# Fitting a minibinder to a lumazine-binding protein

The target, a bacterial lumazine-binding protein: MQALVTLAQSYFDAAYEMDADRFALLFHPVSSVSSAVRAGEDLKVSVTPIETWLAAVRNMKAPKQLGLARHDELLSIDVAKDLALVKLTLQIPPRCFTDLLSCVKVDGTWKIVQKVTLSSTLPIPLSQT

The starting minibinder, 65 residues long: GLSFAEEAKIAYDEAKKENPDLFKKLEEKGLSELAFYFFNIILFGHIDEDTIKEAVEFLKKFAEV

Predicted complex (target, then binder):
Amino acid sequence: MQALVTLAQSYFDAAYEMDADRFALLFHPVSSVSSAVRAGEDLKVSVTPIETWLAAVRNMKAPKQLGLARHDELLSIDVAKDLALVKLTLQIPPRCFTDLLSCVKVDGTWKIVQKVTLSSTLPIPLSQT
Amino acid sequence: GLSFAEEAKIAYDEAKKENPDLFKKLEEKGLSELAFYFFNIILFGHIDEDTIKEAVEFLKKFAEV
């Protein structure tokens, strides 16, 4: 349980920093990312191998570099022996993500073997005008 | 094929050509770097005509901030 909370915190930090190397430490090489992106009334779904996803992350500027707010929340962890499901939400403005991280314990270390993410664009708060 | 970064840049440059007044306004406000960042984040996960349109509509609202 504590190791999975640490994994979730490392995941939040990697996202805020857009640190592909930190993400790579958390993911198993066989993993992939299934993305569901809400665009108006449409839900767009795609799948990306982890190496392609990490390459995209590596080329993005980090929210930390822009001083943007972060809103990270660990929602649940379900554990069955060497299998776990980590559910969390985070914001990378202007998007909000809800992630399901399917994890397995390999050689004593938890690794993400599948990420499913649902995301949408946040409304612009009037106080930022 | 093209990487995400390459596709997103092509889409961004096309959006600038199609919306010159919007992008001029963003530049005058010193928001070009942040606009490109938001554009990329909105397209992350799926690039098509609908997500590009959403990104442009977001930037129109952002330019009024």

The site combined a helical face (target Trp53, Ala56 and Met60), a segment running from Ile92 to Arg95, and strands carrying Val37, Lys44, Ser46 and Thr121. The binder met it mainly through helices 3 and 4 and the loop between them.

All structures and outcomes here came from computational prediction, and real binding may differ. Each variant carried substitutions in the binder and was compared with the reference, the best design up to that point.

## 1. N40K and E54H

Binder Asn40, in helix 3, grazed target Met60, while Glu54, in helix 4, hydrogen-bonded to target Thr121. With both replaced, predicted affinity rose, and this variant became the reference.

Lys40 packed on Met60. His54 kept the Thr121 bond, packed against target Ala39 and Thr121, and bonded to the target's Gly40 backbone. Binder Tyr37 and Phe44 also gained contacts. The fit was probably closer, though neither substitution could be credited alone.

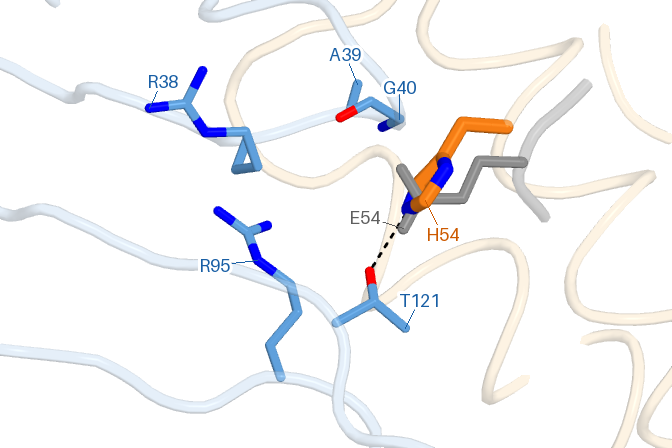
E54H near target Ala39, Gly40 and Thr121, with the old side chain gray, the new one orange and target residues blue. These views use one predicted model apiece and draw its polar contacts as dashes; some don't hold up in repeat predictions, and the text doesn't count them.

## 2. H46I

In the binder's loop, His46 lay across target Ser35, Val37, Lys44, Val45 and Ser46, hydrogen-bonding to both serines. Isoleucine was predicted to be advantageous and was carried forward.

Ile46 gave up the hydrogen bonds and the Ser35 contact but kept the other packing. A branched hydrocarbon may have suited the valines and the lysine's aliphatic stem better than a polar ring did.

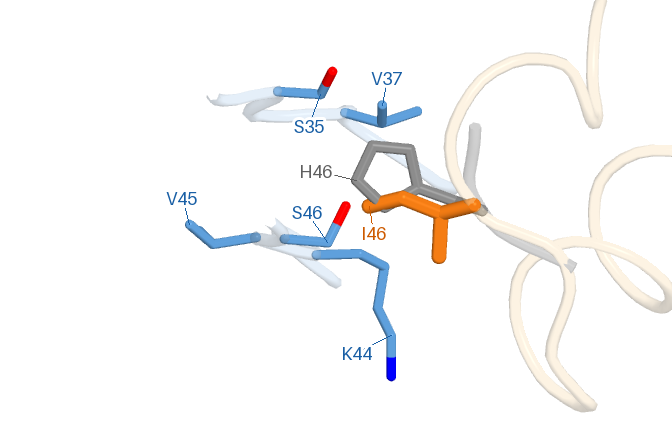
H46I beside target Ser35, Val37, Lys44, Val45 and Ser46.

## 3. Y37I, F38Y and I41T

In binder helix 3, Tyr37 touched target Lys61, Leu66 and Leu68, and Phe38 touched Pro93, Pro94 and Leu126. Binder Ile41 sat among target Met60, Ile92, Pro94 and Arg95, with a backbone hydrogen bond to the arginine. The predicted effect was strongly negative.

No reliable binding arrangement emerged. Putting a small, polar threonine in a hydrophobic spot was one plausible cause among the three.

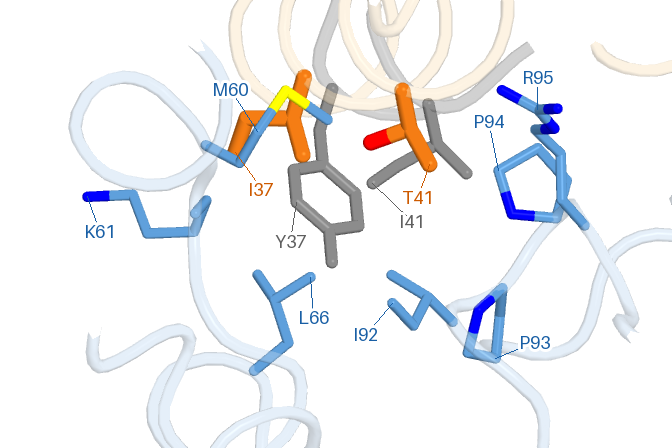
I41T and Y37I with target Met60, Lys61, Leu66 and Ile92 to Arg95.

## 4. F38Y

This variant only added a hydroxyl to binder Phe38, the ring resting on target Pro93, Pro94 and Leu126. Predicted affinity fell.

Tyr38 kept the prolines but lost Leu126, and binder Ala5 lost its contact with target Asn59. The hydroxyl may have been awkward to accommodate on this nonpolar patch.

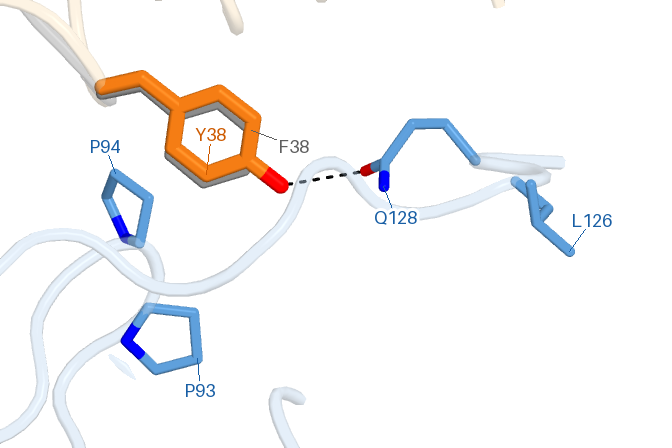
F38Y near target Pro93, Pro94 and Leu126.

## 5. I46V and F62L

Binder Ile46 covered target Val37 and Lys44 to Ser46, whereas Phe62, in helix 4, only brushed target Ile124. Shrinking both was predicted to be damaging.

Val46 no longer reached Val45 or Ser46, and Leu62 made no consistent target contact. Either loss of packing could have contributed.

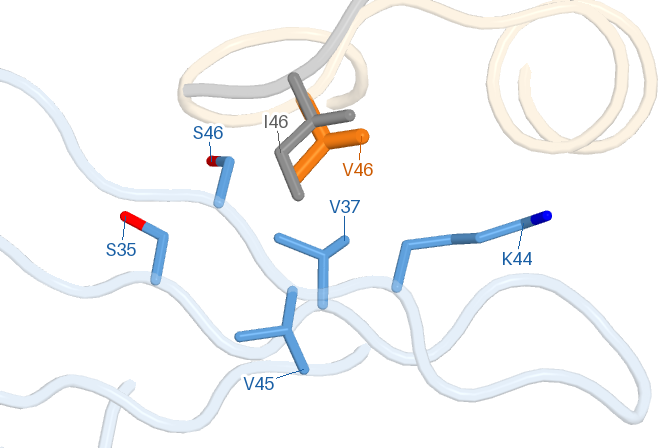
I46V alongside target Val37, Lys44, Val45 and Ser46.

## 6. F4V and I46L

Phe4, in binder helix 1, rested on target Ala56 and Met60, while binder Ile46 spanned target Val37 and Lys44 to Ser46. Together, these substitutions sharply lowered predicted affinity.

Val4 retained only Ala56, and Leu46 only Val37 and Lys44. Leucine is the same size as isoleucine, so its different branching probably explained the reduced coverage, but the outcome could not be divided between the two sites.

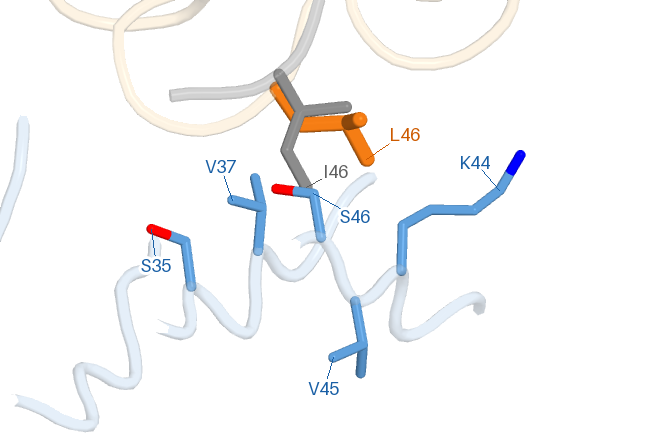
I46L against target Val37, Lys44, Val45 and Ser46.

## 7. I46F

An aromatic ring replaced binder Ile46 over target Val37 and Lys44 to Ser46. The predicted effect was negative.

Phe46 touched Lys44 and Ser46 but neither valine, and binder Ala5 left target Asn59. Shape apparently mattered more here than hydrophobic bulk.

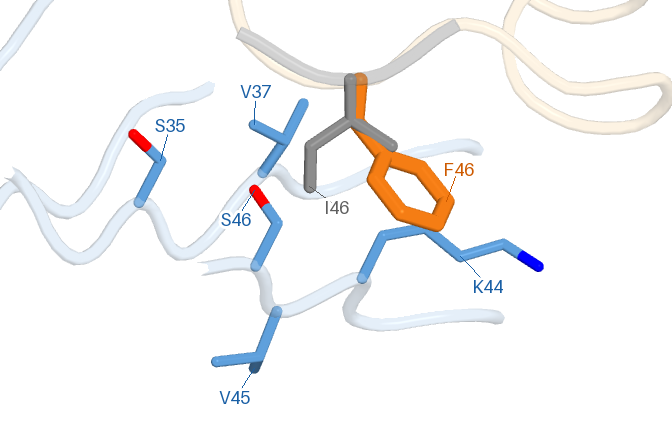
I46F over target Val37, Lys44, Val45 and Ser46.

## 8. K40Y and I46M

Binder Lys40 leaned on target Met60, and Ile46 on target Val37 and Lys44 to Ser46. The pair of substitutions was predicted to be very damaging.

Tyr40 still touched Met60, but Met46 kept only Lys44 and Val45. Binder Tyr37 gained a bond to the target's Pro93 backbone, while binder Phe4 lost Met60 and Phe44 lost target Val57. These scattered changes suggested that the binder had shifted.

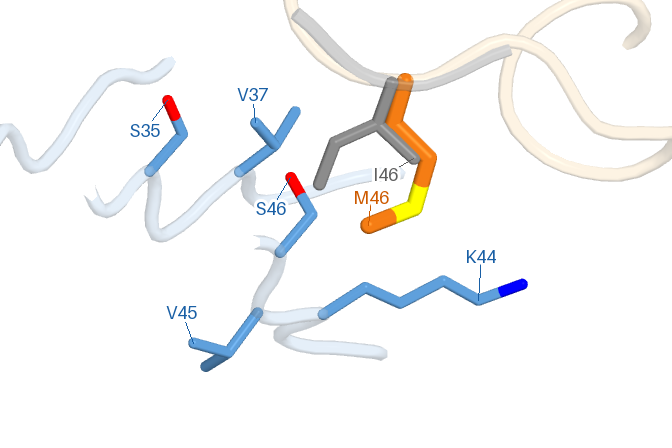
I46M near target Val37, Lys44, Val45 and Ser46.

## 9. F38M, I41Y and F62Q

Binder Phe38 covered target Pro93, Pro94 and Leu126, Ile41 nestled between target Met60 and Ile92 to Arg95, and Phe62 skimmed target Ile124. Predicted affinity fell steeply.

The binder could not be placed with confidence. A rigid tyrosine may have crowded position 41, although losing either phenylalanine could also have mattered.

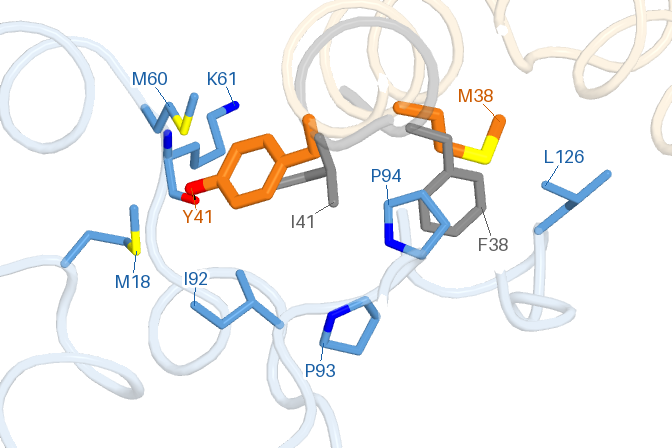
I41Y and F38M among target Met60, Ile92, Pro93, Pro94 and Leu126.

## 10. F38D and I41V

Binder Phe38 and Ile41 shared target Pro94, with the former also on Pro93 and Leu126 and the latter on Met60, Ile92 and Arg95. Replacing them had a large negative predicted effect.

Again there was no dependable model of the complex. A carboxylate would be costly to bury against prolines, and valine would fill less space than isoleucine, so both were plausible causes.

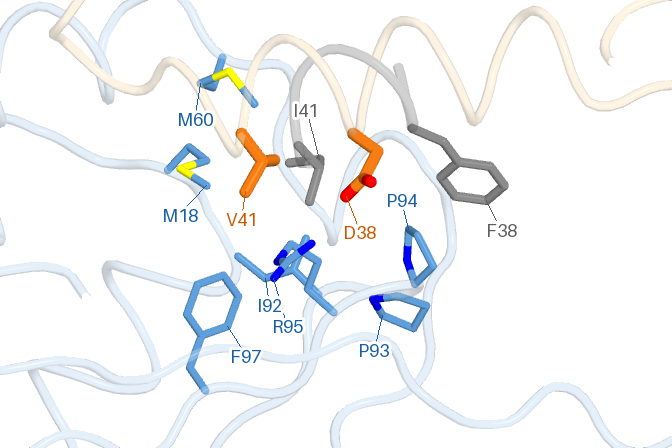
I41V and F38D with target Met60 and Ile92 to Arg95.

## 11. F58Y and K61L

In binder helix 4, Phe58 packed on target Pro94, Thr121 and Ile124, and the binder's Lys61 lightly touched Ile124. The variant was predicted to be damaging.

Tyr58 kept the same partners and Leu61 packed on Ile124, so the contacts did not explain the decline.

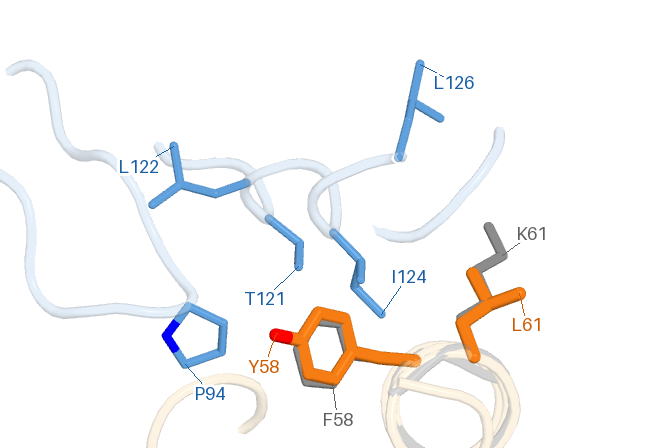
F58Y and K61L facing target Pro94, Thr121 and Ile124.

## 12. F62T

Binder Phe62 had only marginal contact with target Ile124. With threonine there, predicted affinity dropped.

Thr62 had no lasting target partner. So small a contact change explained little, but threonine forms helices relatively poorly, and the ring may have supported the binder's own fold.

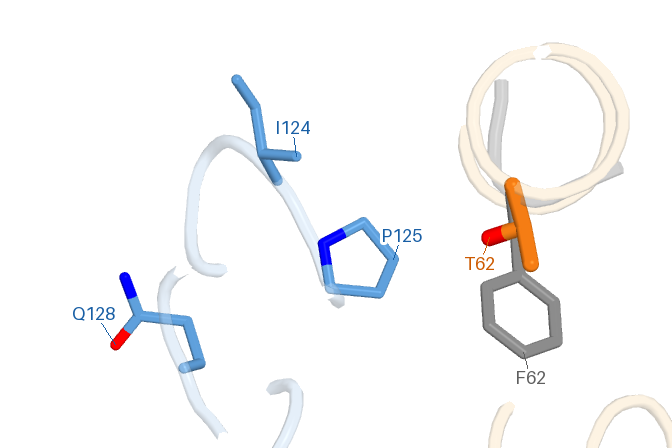
F62T near target Ile124, Pro125 and Gln128.

## 13. D50E

Asp50, in binder helix 4, packed against target Lys44 and formed a salt bridge with it, despite lying near target Asp42. Lengthening the side chain had a negative predicted effect.

Glu50 lost Lys44 yet stayed close to Asp42, and binder Ala5 lost target Asn59. The longer acid seemingly kept the repulsion without the compensating attraction.

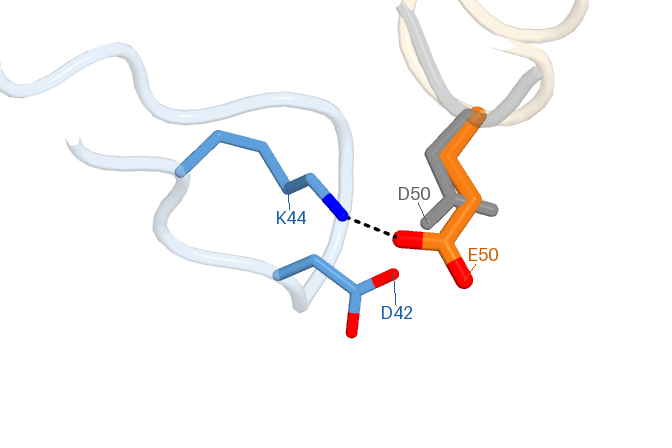
D50E beside target Asp42 and Lys44.

## 14. K40E

This substitution reversed the charge of binder Lys40, which packed on target Met60. It was predicted to be damaging.

Glu40 made only glancing contact with target Asn59 and Met60. Lysine's longer hydrocarbon stem probably made a better partner for methionine.

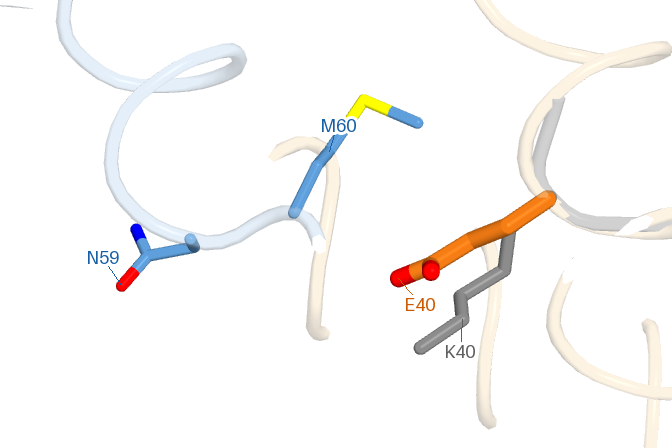
K40E next to target Asn59 and Met60.

## 15. Y37I, I41M and H54E

Binder Tyr37 lay on target Lys61, Leu66 and Leu68, and Ile41 on Met60, Ile92, Pro94 and Arg95. Binder His54 touched target Ala39 and hydrogen-bonded to Gly40 and Thr121. Predicted affinity rose, making this variant the new reference.

Met41 kept its predecessor's contacts and also reached target Phe97. Ile37 gave up Leu68, and the restored Glu54 lost the Thr121 bond but kept the other contacts. Target Asn59 gained packing from binder Phe4 and hydrogen bonds from Lys40. Flexible methionine may have filled the hydrophobic space more fully, though its contribution was not isolated. Y37I, also present in variant 3, was evidently compatible with a good predicted fit.

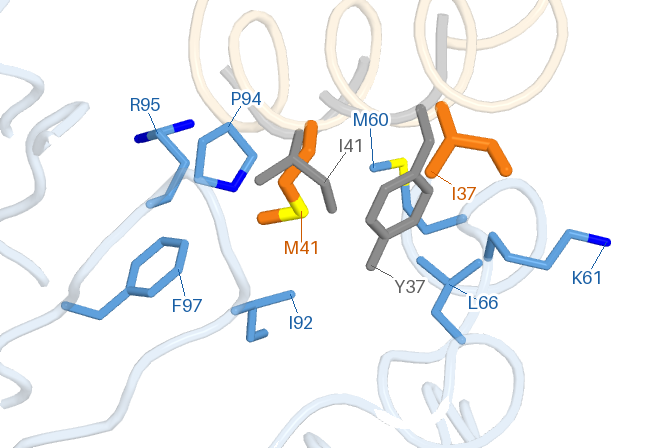
I41M and Y37I among target Met60, Lys61, Leu66, Ile92, Pro94, Arg95 and Phe97.

## 16. F58I

In the new reference, binder Phe58 rested on target Pro94 and Thr121. Isoleucine lowered predicted affinity.

Ile58 traded Pro94 for target Ile124. Binder Glu54 regained its Thr121 bond, but binder Ile42 lost its packing there. A flat ring probably covered the proline better than a branched chain could.

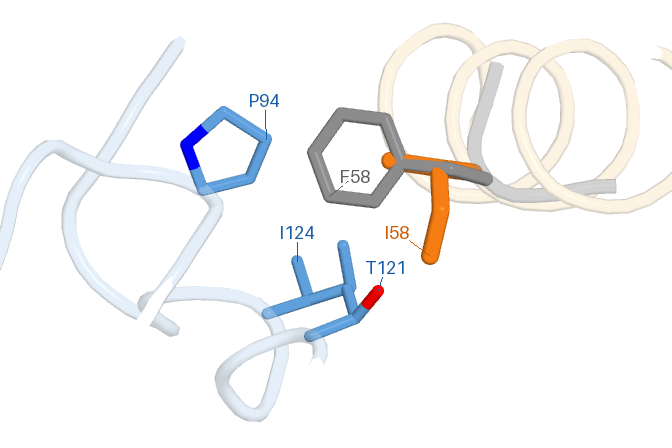
F58I with target Pro94, Thr121 and Ile124.

## 17. F44Y

The binder's loop residue Phe44 packed on target Trp53, Ala56, Val57 and Met60, and its backbone bonded to target Arg95. Adding a hydroxyl was predicted to be severely damaging.

The prediction gave no trustworthy placement for the binder. This hydrophobic pocket likely lacked either room or a bonding partner for the hydroxyl.

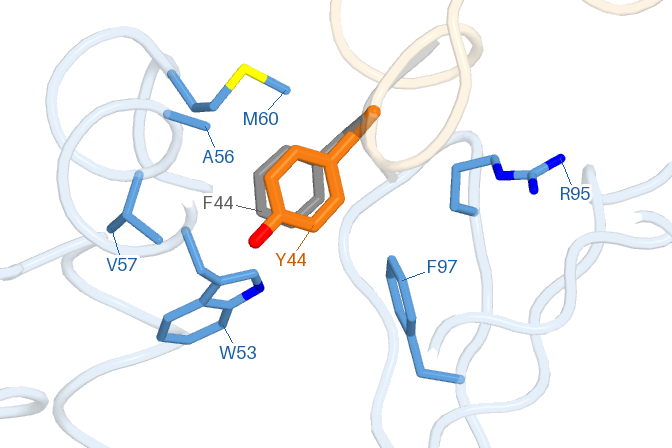
F44Y at target Trp53, Ala56, Val57, Met60 and Arg95.

## 18. F44I

Isoleucine replaced binder Phe44 against target Trp53, Ala56, Val57 and Met60. The predicted effect was heavily negative.

Ile44 touched only Met60, and binder residues 41, 42 and 44 all lost their backbone bonds to target Arg95. Binder Glu54 gained a salt bridge to Arg95 and a bond to Thr121, and Phe62 packed on target Ile124, but these did not compensate. The ring apparently both filled the pocket and held the neighboring backbone in position.

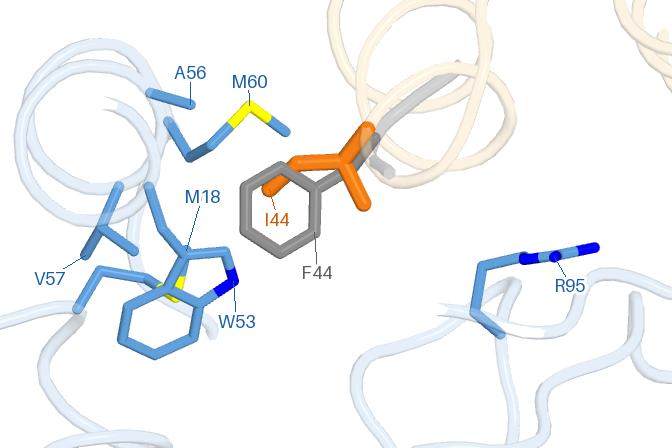
F44I near target Trp53, Ala56, Val57, Met60 and Arg95.

## 19. F4Q

Binder Phe4 lay on target Ala56, Asn59 and Met60. With glutamine in its place, predicted affinity fell sharply.

The binder's position became uncertain. A polar amide was probably a poor substitute for a broad nonpolar ring on this helical face.

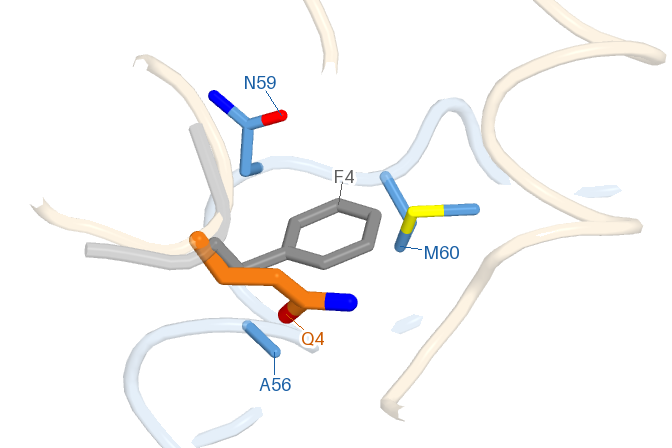
F4Q, laid onto the reference's pose, beside target Ala56, Asn59 and Met60.

## The resulting design

Variant 15 was the best overall, with a confidently modelled interface and far higher predicted affinity than the start. It carried Y37I, N40K, I41M and H46I, while position 54 had returned to glutamate.

Its sequence: GLSFAEEAKIAYDEAKKENPDLFKKLEEKGLSELAFIFFKMILFGIIDEDTIKEAVEFLKKFAEV

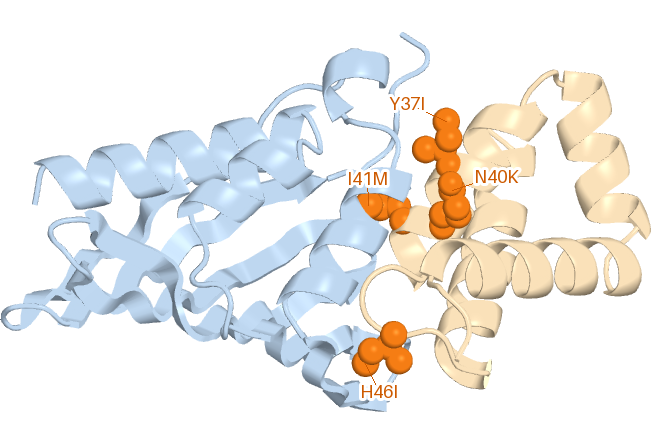
The final complex, with the target pale blue, the binder pale orange and side chains that differ from the start as orange spheres.

## What the predictions favored

The predictions favored a closely fitted hydrophobic center around target Met60. Phenylalanine at binder positions 4 and 44 covered the target helix, and every variant replacing either fared much worse. Binder Met41 reached target Phe97, while the backbones of binder residues 41, 42 and 44 bonded to target Arg95. Threonine, valine and tyrosine at position 41 appeared only in combinations that fared badly.

Around this center, the predictions favored phenylalanine at binder positions 38 and 58 against the target's prolines, and isoleucine at 46 across the strands. Binder position 40 suited lysine, and 50 suited aspartate, which paired with target Lys44. Positions 37 and 54 appeared more permissive, whereas Phe62 was worth keeping despite its scant contact.

The changes to avoid were hydroxyls on the rings at 38 and 44, a polar side chain at 4, an acid at 40, and seemingly conservative swaps that altered a side chain's reach or shape.